The target was a glutathione transferase from Agaricineae.

Target sequence: MVSLSSPLSLYAIPAMWVISYYPARVRSSLIKQAAGNYDNVRPRGNVAKILDQKNVSPDLAARIQRVEGAHINGLENLPFFGLAVLAGNLAGLDNVTLNVASGLFLALRVAYNYIYFNQSSRRSAGLRTLTWLASVAVPFYLFVKSASLVNQKTL

Starting minibinder: SKKEKTIKKIEKALDYAEKKLEKIKKNGGDISPADKLIAVVIGALAIVIIIILAYEADDDDDDEELKKRIKKASKRAKKIIKEVFKILN

Predicted starting complex, target first:
């Protein structure tokens, strides 16, 4: 029924949106956790929480910033990927190529988010950059292949 | 530990992926387009696993047993990717 030859690559665009938007949900949860961290200190703890609500702990603030970075990076790459998939479909690239490339891109983006959420060292930042470079190569490849095919058809 | 729990989940995912991939290969020389799609999904999972394991392998404080498990799991994931490439070509 559904196969590797099926026209599935368009579905990868909303899938990438979900992957990109998921960090925004994590960010909201972390901010809510920060607001709630002082609920256990009653009643003077409530006054201390109000006074310190703008002074989120350094560790939690750093985690919120990393999750925000993952979200923004996802949204920055969504148009590039989405346009590459559309270009490939319009140019008539075969569905196997489109599906494998789209699947690879989504996998790399999931891994990118994992690294960014859990980043604790310079080595993990390097791995994040390598994962990003590998992922960006996919829409670049799709654009080049699409342009080549269109040029071949007109020339 | 949290790392050990993650490695255990990865090992279970690899067990499932290997079993599914062997079933696809056992069905004969002509692998159906539907089974090729399943193989691509398995390959994507293995890629995520390799990257997660590369991240988890960065800690000098890991005991020798955990380091060995991570290295073995990475080898298993790489083999899966090679087998998926073979199925696609």
């Amino acid at each position: 029924m559904v196969s590797l030859s099926s026209p599935l690559s368009l579905y990868a665009i909303p899938a990438m949106w979900v992957i990109s938007y998921y960090p925004a949900r994590v960010r909201s949860s972390l901010i809510k956790q920060a607001a709630g961290n002082y609920d256990n200190v009653r009643p003077r703890g409530n006054v201390a929480k109000i006074l310190d609500q703008k002074n989120v702990s350094p560790d939690l603030a750093a985690r919120i910033q990393r999750v925000e970075g993952a979200h923004i990076n996802g949204l920055e790459n969504l148009p590039f990927f989405g346009l590459a998939v559309l270009a490939g479909n319009l140019a008539g690239l075969d569905n196997v190529t489109l599906n494998v490339a789209s699947g690879l891109f989504l996998a790399l983006r999931v891994a990118y988010n994992y690294i960014y959420f859990n980043q604790s060292s310079r080595r993990s930042a390097g791995l994040r950059t390598l994962t990003w470079l590998a992922s960006v190569a996919v829409p670049f490849y799709l654009f080049v292949k699409s342009a080549s095919l269109v040029n071949q058809k007109t020339l | 530990s949290k790392k050990e729990k993650t490695i255990k989940k990865i090992e279970k995912a690899l067990d499932y992926a290997e079993k599914k991939l062997e079933k696809i290969k056992k069905n004969g020389g002509d692998i159906s387009p539907a089974d090729k799609l399943i193989a691509v999904v398995i390959g994507a999972l293995a890629i995520v696993i390799i990257i997660i394991l590369a991240y988890e392998a960065d800690d000098d404080d890991d005991d020798e047993e955990l380091k060995k498990r991570i290295k073995k799991a990475s080898k298993r994931a790489k083999k899966i990717i090679k087998e998926v490439f073979k199925i696609l070509n």

Every structure, gain, loss and unchanged result described here was computed, not measured.

## Variant 1: V48->F

With V48->F, computed binding went down relative to the starting design. V48, in the binder's second helix, had rested against target A107, whereas the phenylalanine lay against V110 and A111, farther along the same target helix. The ring was probably too large for the spot that valine filled, and reaching new neighbors did not compensate. The starting sequence remained the working design.

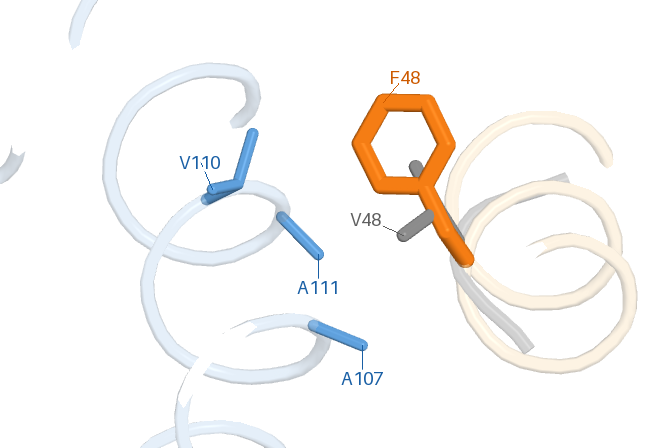
V48->F is shown with the old side chain in gray, the new one in orange, and target A107, V110 and A111 in blue. These views use one predicted model apiece and draw its polar contacts as dashes; the description keeps to bonds found in a majority of the models.

## Variant 2: V40->Y

V40->Y was predicted to destabilize the complex severely and was dropped. Binder V40, also in helix 2, had made hydrophobic contact with target L4 and V100. With tyrosine there, the binder could not be placed reliably on the target, which suggested a lack of room for a large ring with a polar tip.

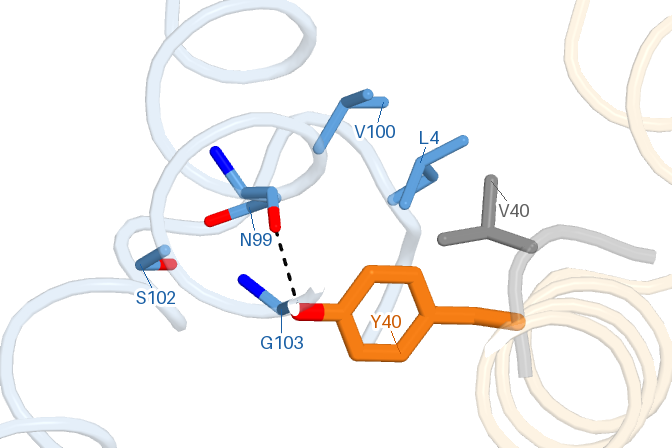
V40->Y is shown with target L4, N99, V100, S102 and G103.

## Variant 3: K2->S

Predicted binding was essentially unchanged by K2->S. The lysine, in binder helix 1, had only grazed target N118, and serine made no lasting contact. Binder V40 also lost its contact with target V100, at no apparent cost. The lysine seemed to contribute little, but with nothing gained by replacing it, the working design kept K2.

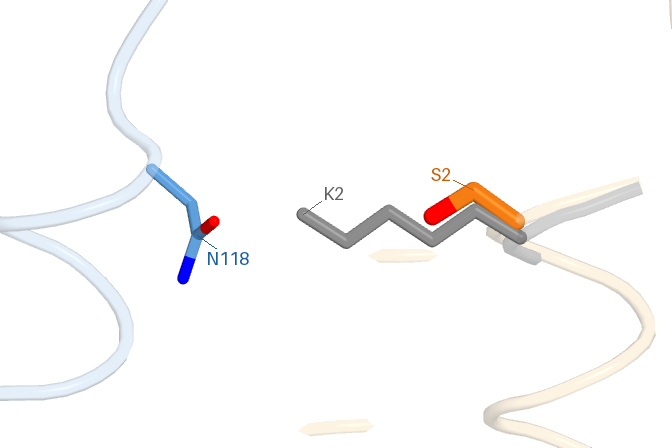
K2->S is shown with target N118.

## Variant 4: I51->R

I51->R gave a large predicted loss and was discarded. In helix 2, I51 had sat against target A111 and I115, both nonpolar. The arginine variant had no dependable bound structure to inspect, but a likely problem was the cost of taking a long, charged side chain out of water and setting it on a hydrophobic patch.

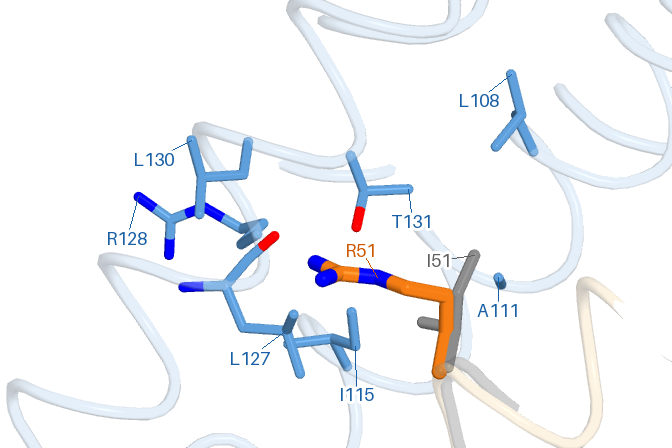
I51->R is overlaid on the earlier design's pose, with target residues including A111, I115, L127 and R128.

## Variant 5: I50->L

Computed binding went up with I50->L. Neither side chain at this helix 2 position made steady contact with the target, and the only difference elsewhere was that binder V40 lost contact with target V100. The contacts therefore did not explain the gain. Leucine generally suits a helix better than the beta-branched isoleucine, so an indirect effect through the binder's own fold was possible. This variant became the working design.

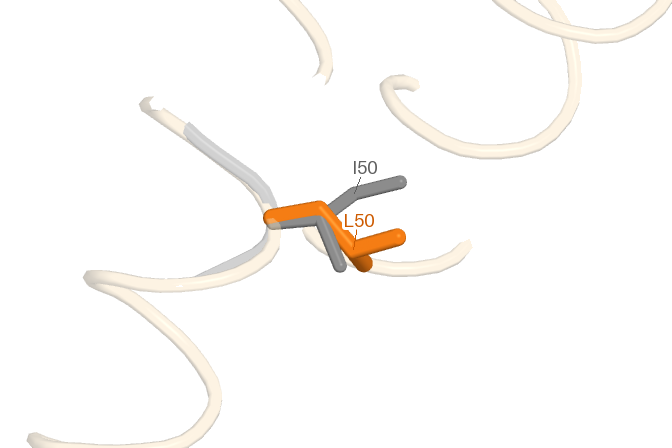
I50->L is shown with no target residue near enough to be drawn.

## Variant 6: P33->E

The predicted effect of P33->E was strongly negative, so proline stayed. P33, early in helix 2, had formed a backbone-to-backbone hydrogen bond with target L4, and the glutamate variant found no convincing binding arrangement. Although that bond used no side-chain atoms, the rigid proline ring may have held the backbone in the shape needed to make it.

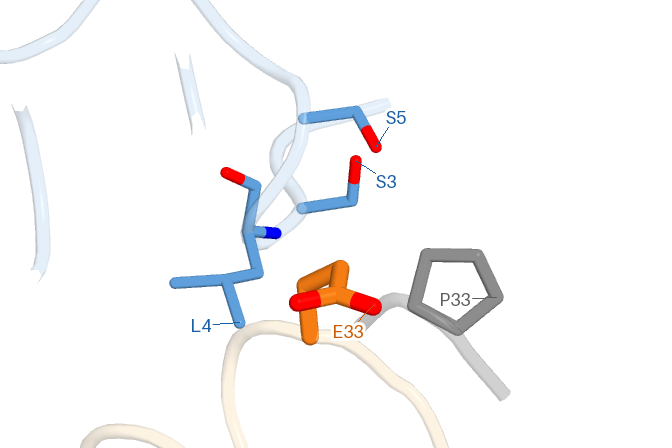
P33->E is overlaid on the earlier design's pose, with target S3, L4 and S5.

## Variant 7: A34->M

A34->M reduced predicted binding and was not kept. Binder A34 had only brushed V2 and S3 in the target's N-terminal loop, and methionine made fuller contact with V2. Far along helix 2, however, binder I51 lost target I115 and binder A54 lost target L127. Extra bulk at one end may have shifted the helix enough to loosen the other.

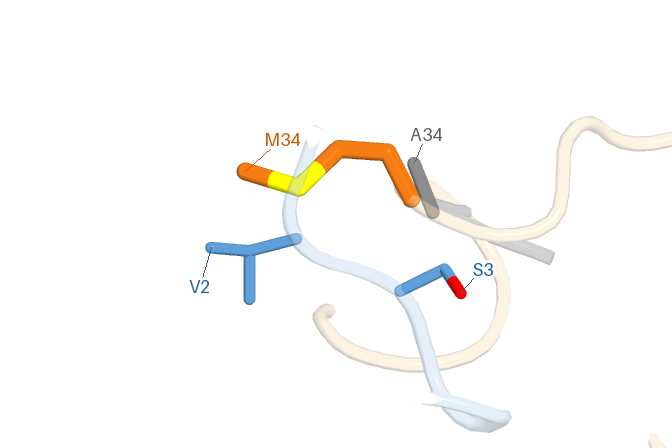
A34->M is shown with target V2 and S3.

## Variant 8: A44->L

Computed binding went down sharply with A44->L. Binder A44, midway along helix 2, had lightly touched target G103 and A107, while leucine settled against both and against L104 as well. That looked like a good hydrophobic match, so the contacts did not account for the loss. The working design still carried only I50->L.

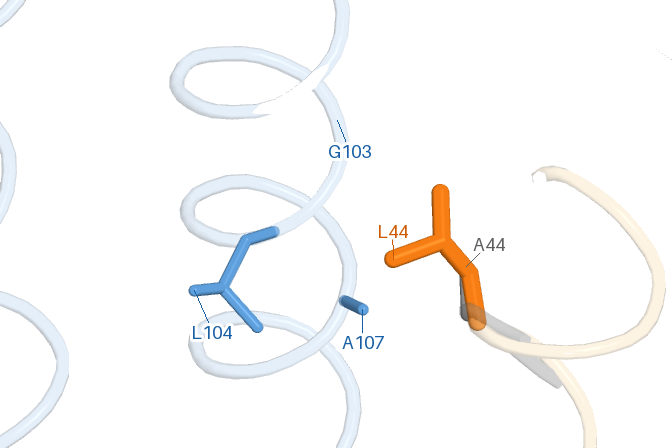
A44->L is shown with target G103, L104 and A107.

## Variant 9: I51->P

I51->P was predicted to destabilize the complex greatly and was set aside. Binder I51 had covered target A111 and I115, and with proline no trustworthy complex emerged. Proline lacks the backbone NH that bonds one helical turn to the preceding one, so it probably distorted helix 2 as well as removing a hydrophobic contact. Near the start of a helix, as at binder P33, that limitation matters much less.

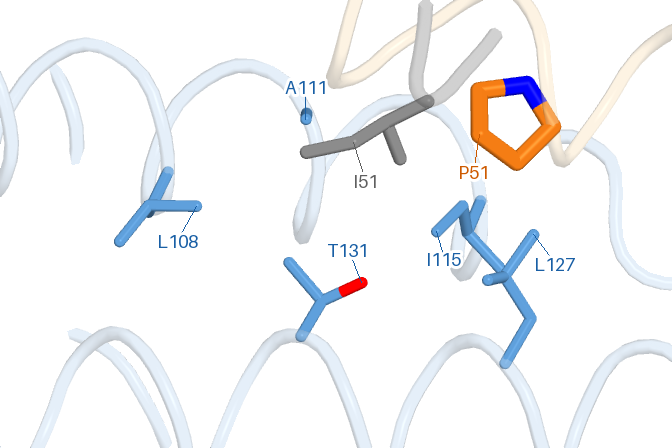
I51->P is overlaid on the earlier design's pose, with target L108, A111, I115, L127 and T131.

## Variant 10: V48->F

V48->F, now made alongside L50, produced a large predicted loss. As before, the ring traded valine's contact with target A107 for contacts with V110 and A111. The backbone of binder A54 also gained a hydrogen bond to target R123, which was not enough to compensate. Both attempts pointed to a compact side chain fitting better opposite A107, and V48 stayed.

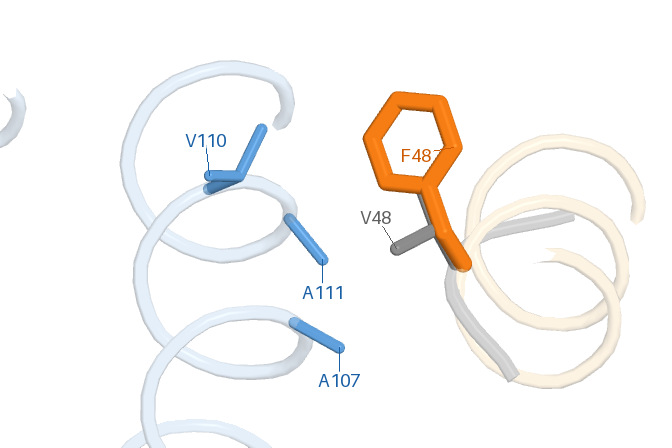
V48->F is shown with target A107, V110 and A111.

## Variant 11: V40->A

The predicted effect of V40->A was negative, and valine was retained. In the working design, V40 leaned on target L4, which the shorter alanine could hardly reach. Together with the tyrosine result, this suggested a preferred size: enough hydrocarbon to meet L4, but not so much that it crowded the interface.

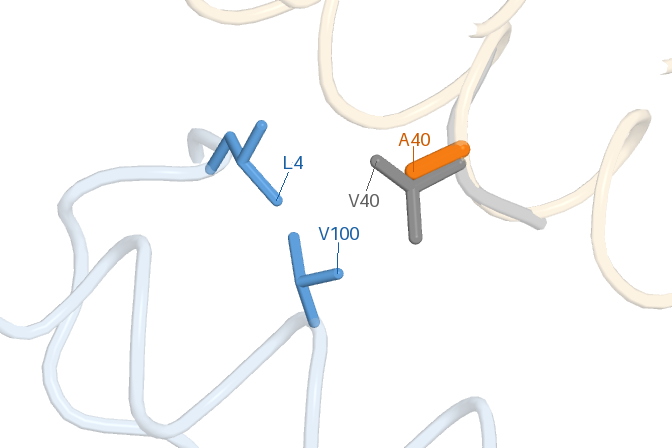
V40->A is shown with target L4 and V100.

## Variant 12: A54->I

A54->I improved predicted binding. Both side chains, late in binder helix 2, lay against target L127, so no new partner was involved. Isoleucine offers more nonpolar surface than alanine and plausibly covered that leucine more completely. The working design became I50->L/A54->I.

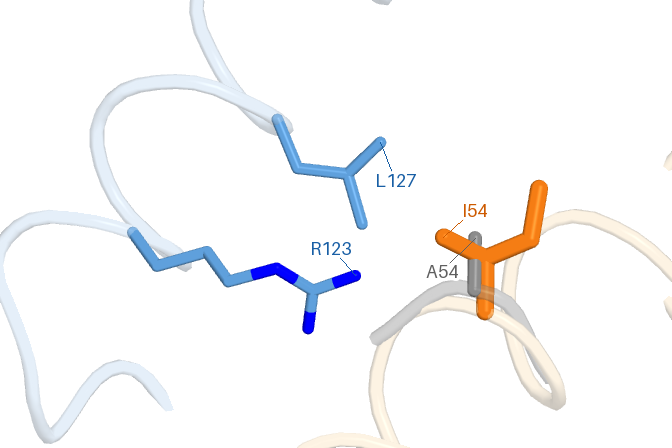
A54->I is shown with target R123 and L127.

## Variant 13: A44->L

Made on the I50->L/A54->I design, A44->L was predicted to stabilize the complex. Leucine again replaced alanine's glancing contacts with fuller packing against target G103, L104 and A107. This time binder Y55 also gained contacts with target I115, R123 and L127 while leaving S124. Binder I51 lost target I115, and binder D58 lost target R123.

The only sequence difference from variant 8 was I54, so the effect of L44 depended on a residue about three turns away. Perhaps the two larger side chains together seated the helix in a way that favored Y55, which L44 could not do alone. The change was carried forward.

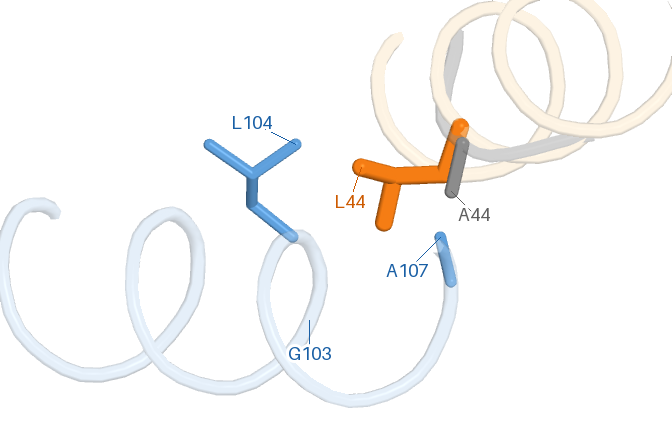
A44->L is shown beside target G103, L104 and A107.

## Variant 14: E56->K

Predicted binding was greatly reduced by E56->K. Glutamate and lysine, at the far end of binder helix 2, both hydrogen-bonded to target Y114, but the surroundings changed. Binder Y55 lost its packing against target I115 and its hydrogen bond to target R123, and returned to target S124.

Other shifts looked helpful: binder I51 regained target I115, binder D58 formed a salt bridge with target R123, and binder K3 no longer sat near that arginine's like charge. The disturbance of Y55, or the charge reversal itself, may have outweighed them. The working design kept E56.

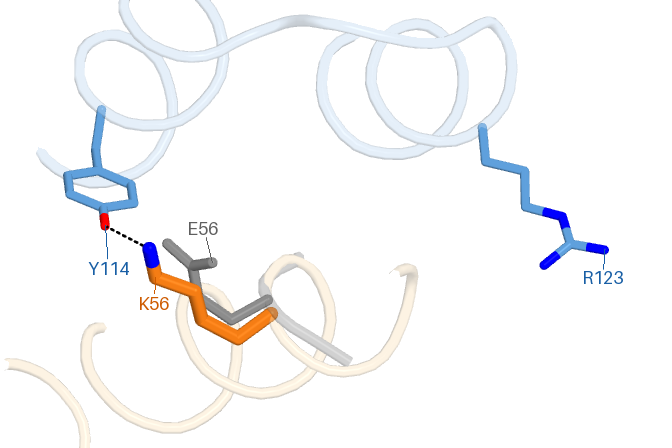
E56->K is shown with target Y114 and R123.

## Variant 15: L37->M

L37->M led to a predicted loss and was not adopted. From helix 2, binder L37 had nestled among target V2, S3, L4 and L8. Methionine kept the others but lost V2. Both side chains are hydrophobic, so the difference probably lay in shape, with branched leucine filling the site better than a flexible, unbranched chain.

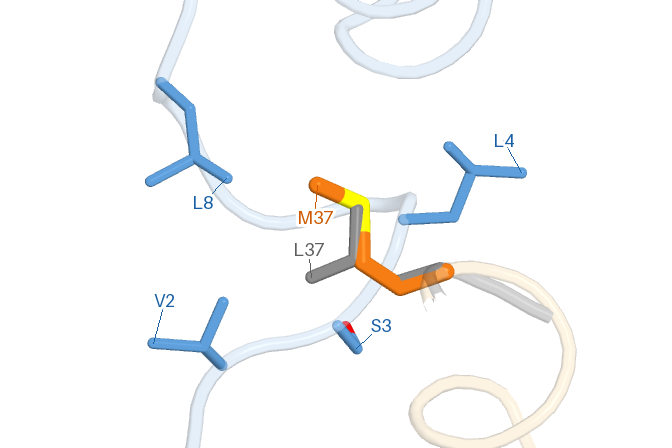
L37->M is shown with target V2, S3, L4 and L8.

## Variant 16: P33->Y

With P33->Y, computed binding went down steeply, and the working design stayed as it was. The proline design had a backbone hydrogen bond to target L4, whereas the tyrosine variant could not be positioned with any certainty. A charged and an aromatic replacement had now fared alike, which suggested that the common problem was losing proline's backbone constraint or compact shape.

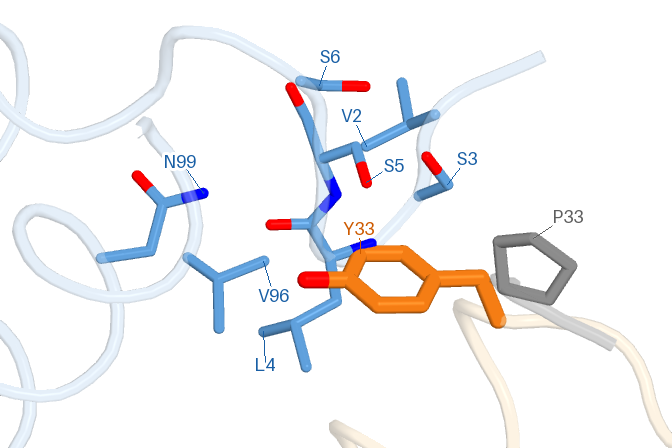
P33->Y is overlaid on the earlier design's pose, with target residues including S3, L4, S5, V96 and N99.

## The final design and what the predictions favored

The best design was variant 13, A44->L/I50->L/A54->I. Its predicted binding was greatly improved over the start, and its interface was modelled with confidence.

Final sequence: SKKEKTIKKIEKALDYAEKKLEKIKKNGGDISPADKLIAVVIGLLAIVILIILIYEADDDDDDEELKKRIKKASKRAKKIIKEVFKILN

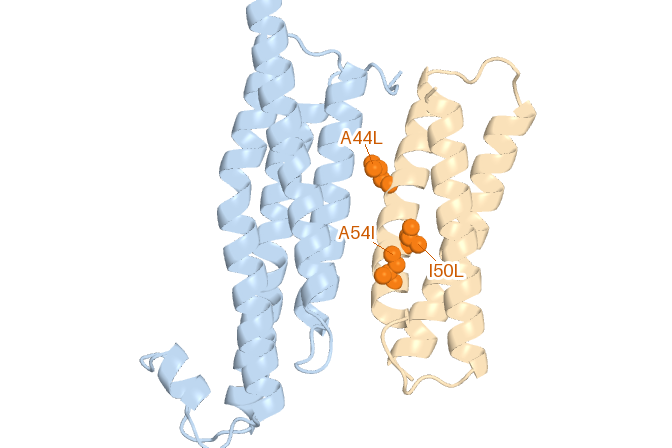
The whole final complex is shown with the target in pale blue, the binder in pale orange, and side chains that differ from the start as orange spheres.

The predictions favored a largely hydrophobic binder helix running from the target's N-terminal loop to the region around R123 and L127. At its start, they preferred proline at binder position 33, with its backbone bonded to target L4, followed by a small A34, a branched L37 and a medium-sized V40. In the middle, they favored compact V48 opposite target A107 and nonpolar I51 on target A111. Larger aliphatic side chains helped at binder positions 54 and 44, although L44 helped only once I54 was present. Leucine was also preferred at position 50, without steady target contact.

The far end was more polar. Binder Y55 lay among target Y114, I115 and L127 and hydrogen-bonded to R123 and the backbone of N118. Binder I52 met target Y114, and binder D59 formed a salt bridge with target R123. Those binder positions were never varied, so their importance was inferred from the model alone. At position 56, glutamate was strongly preferred to lysine as the partner for target Y114.

The predictions argued against replacing binder P33, placing aromatic rings at 40 or 48, shrinking 40 to alanine, using methionine at 34 or 37, putting arginine or proline at 51, and reversing the charge at 56.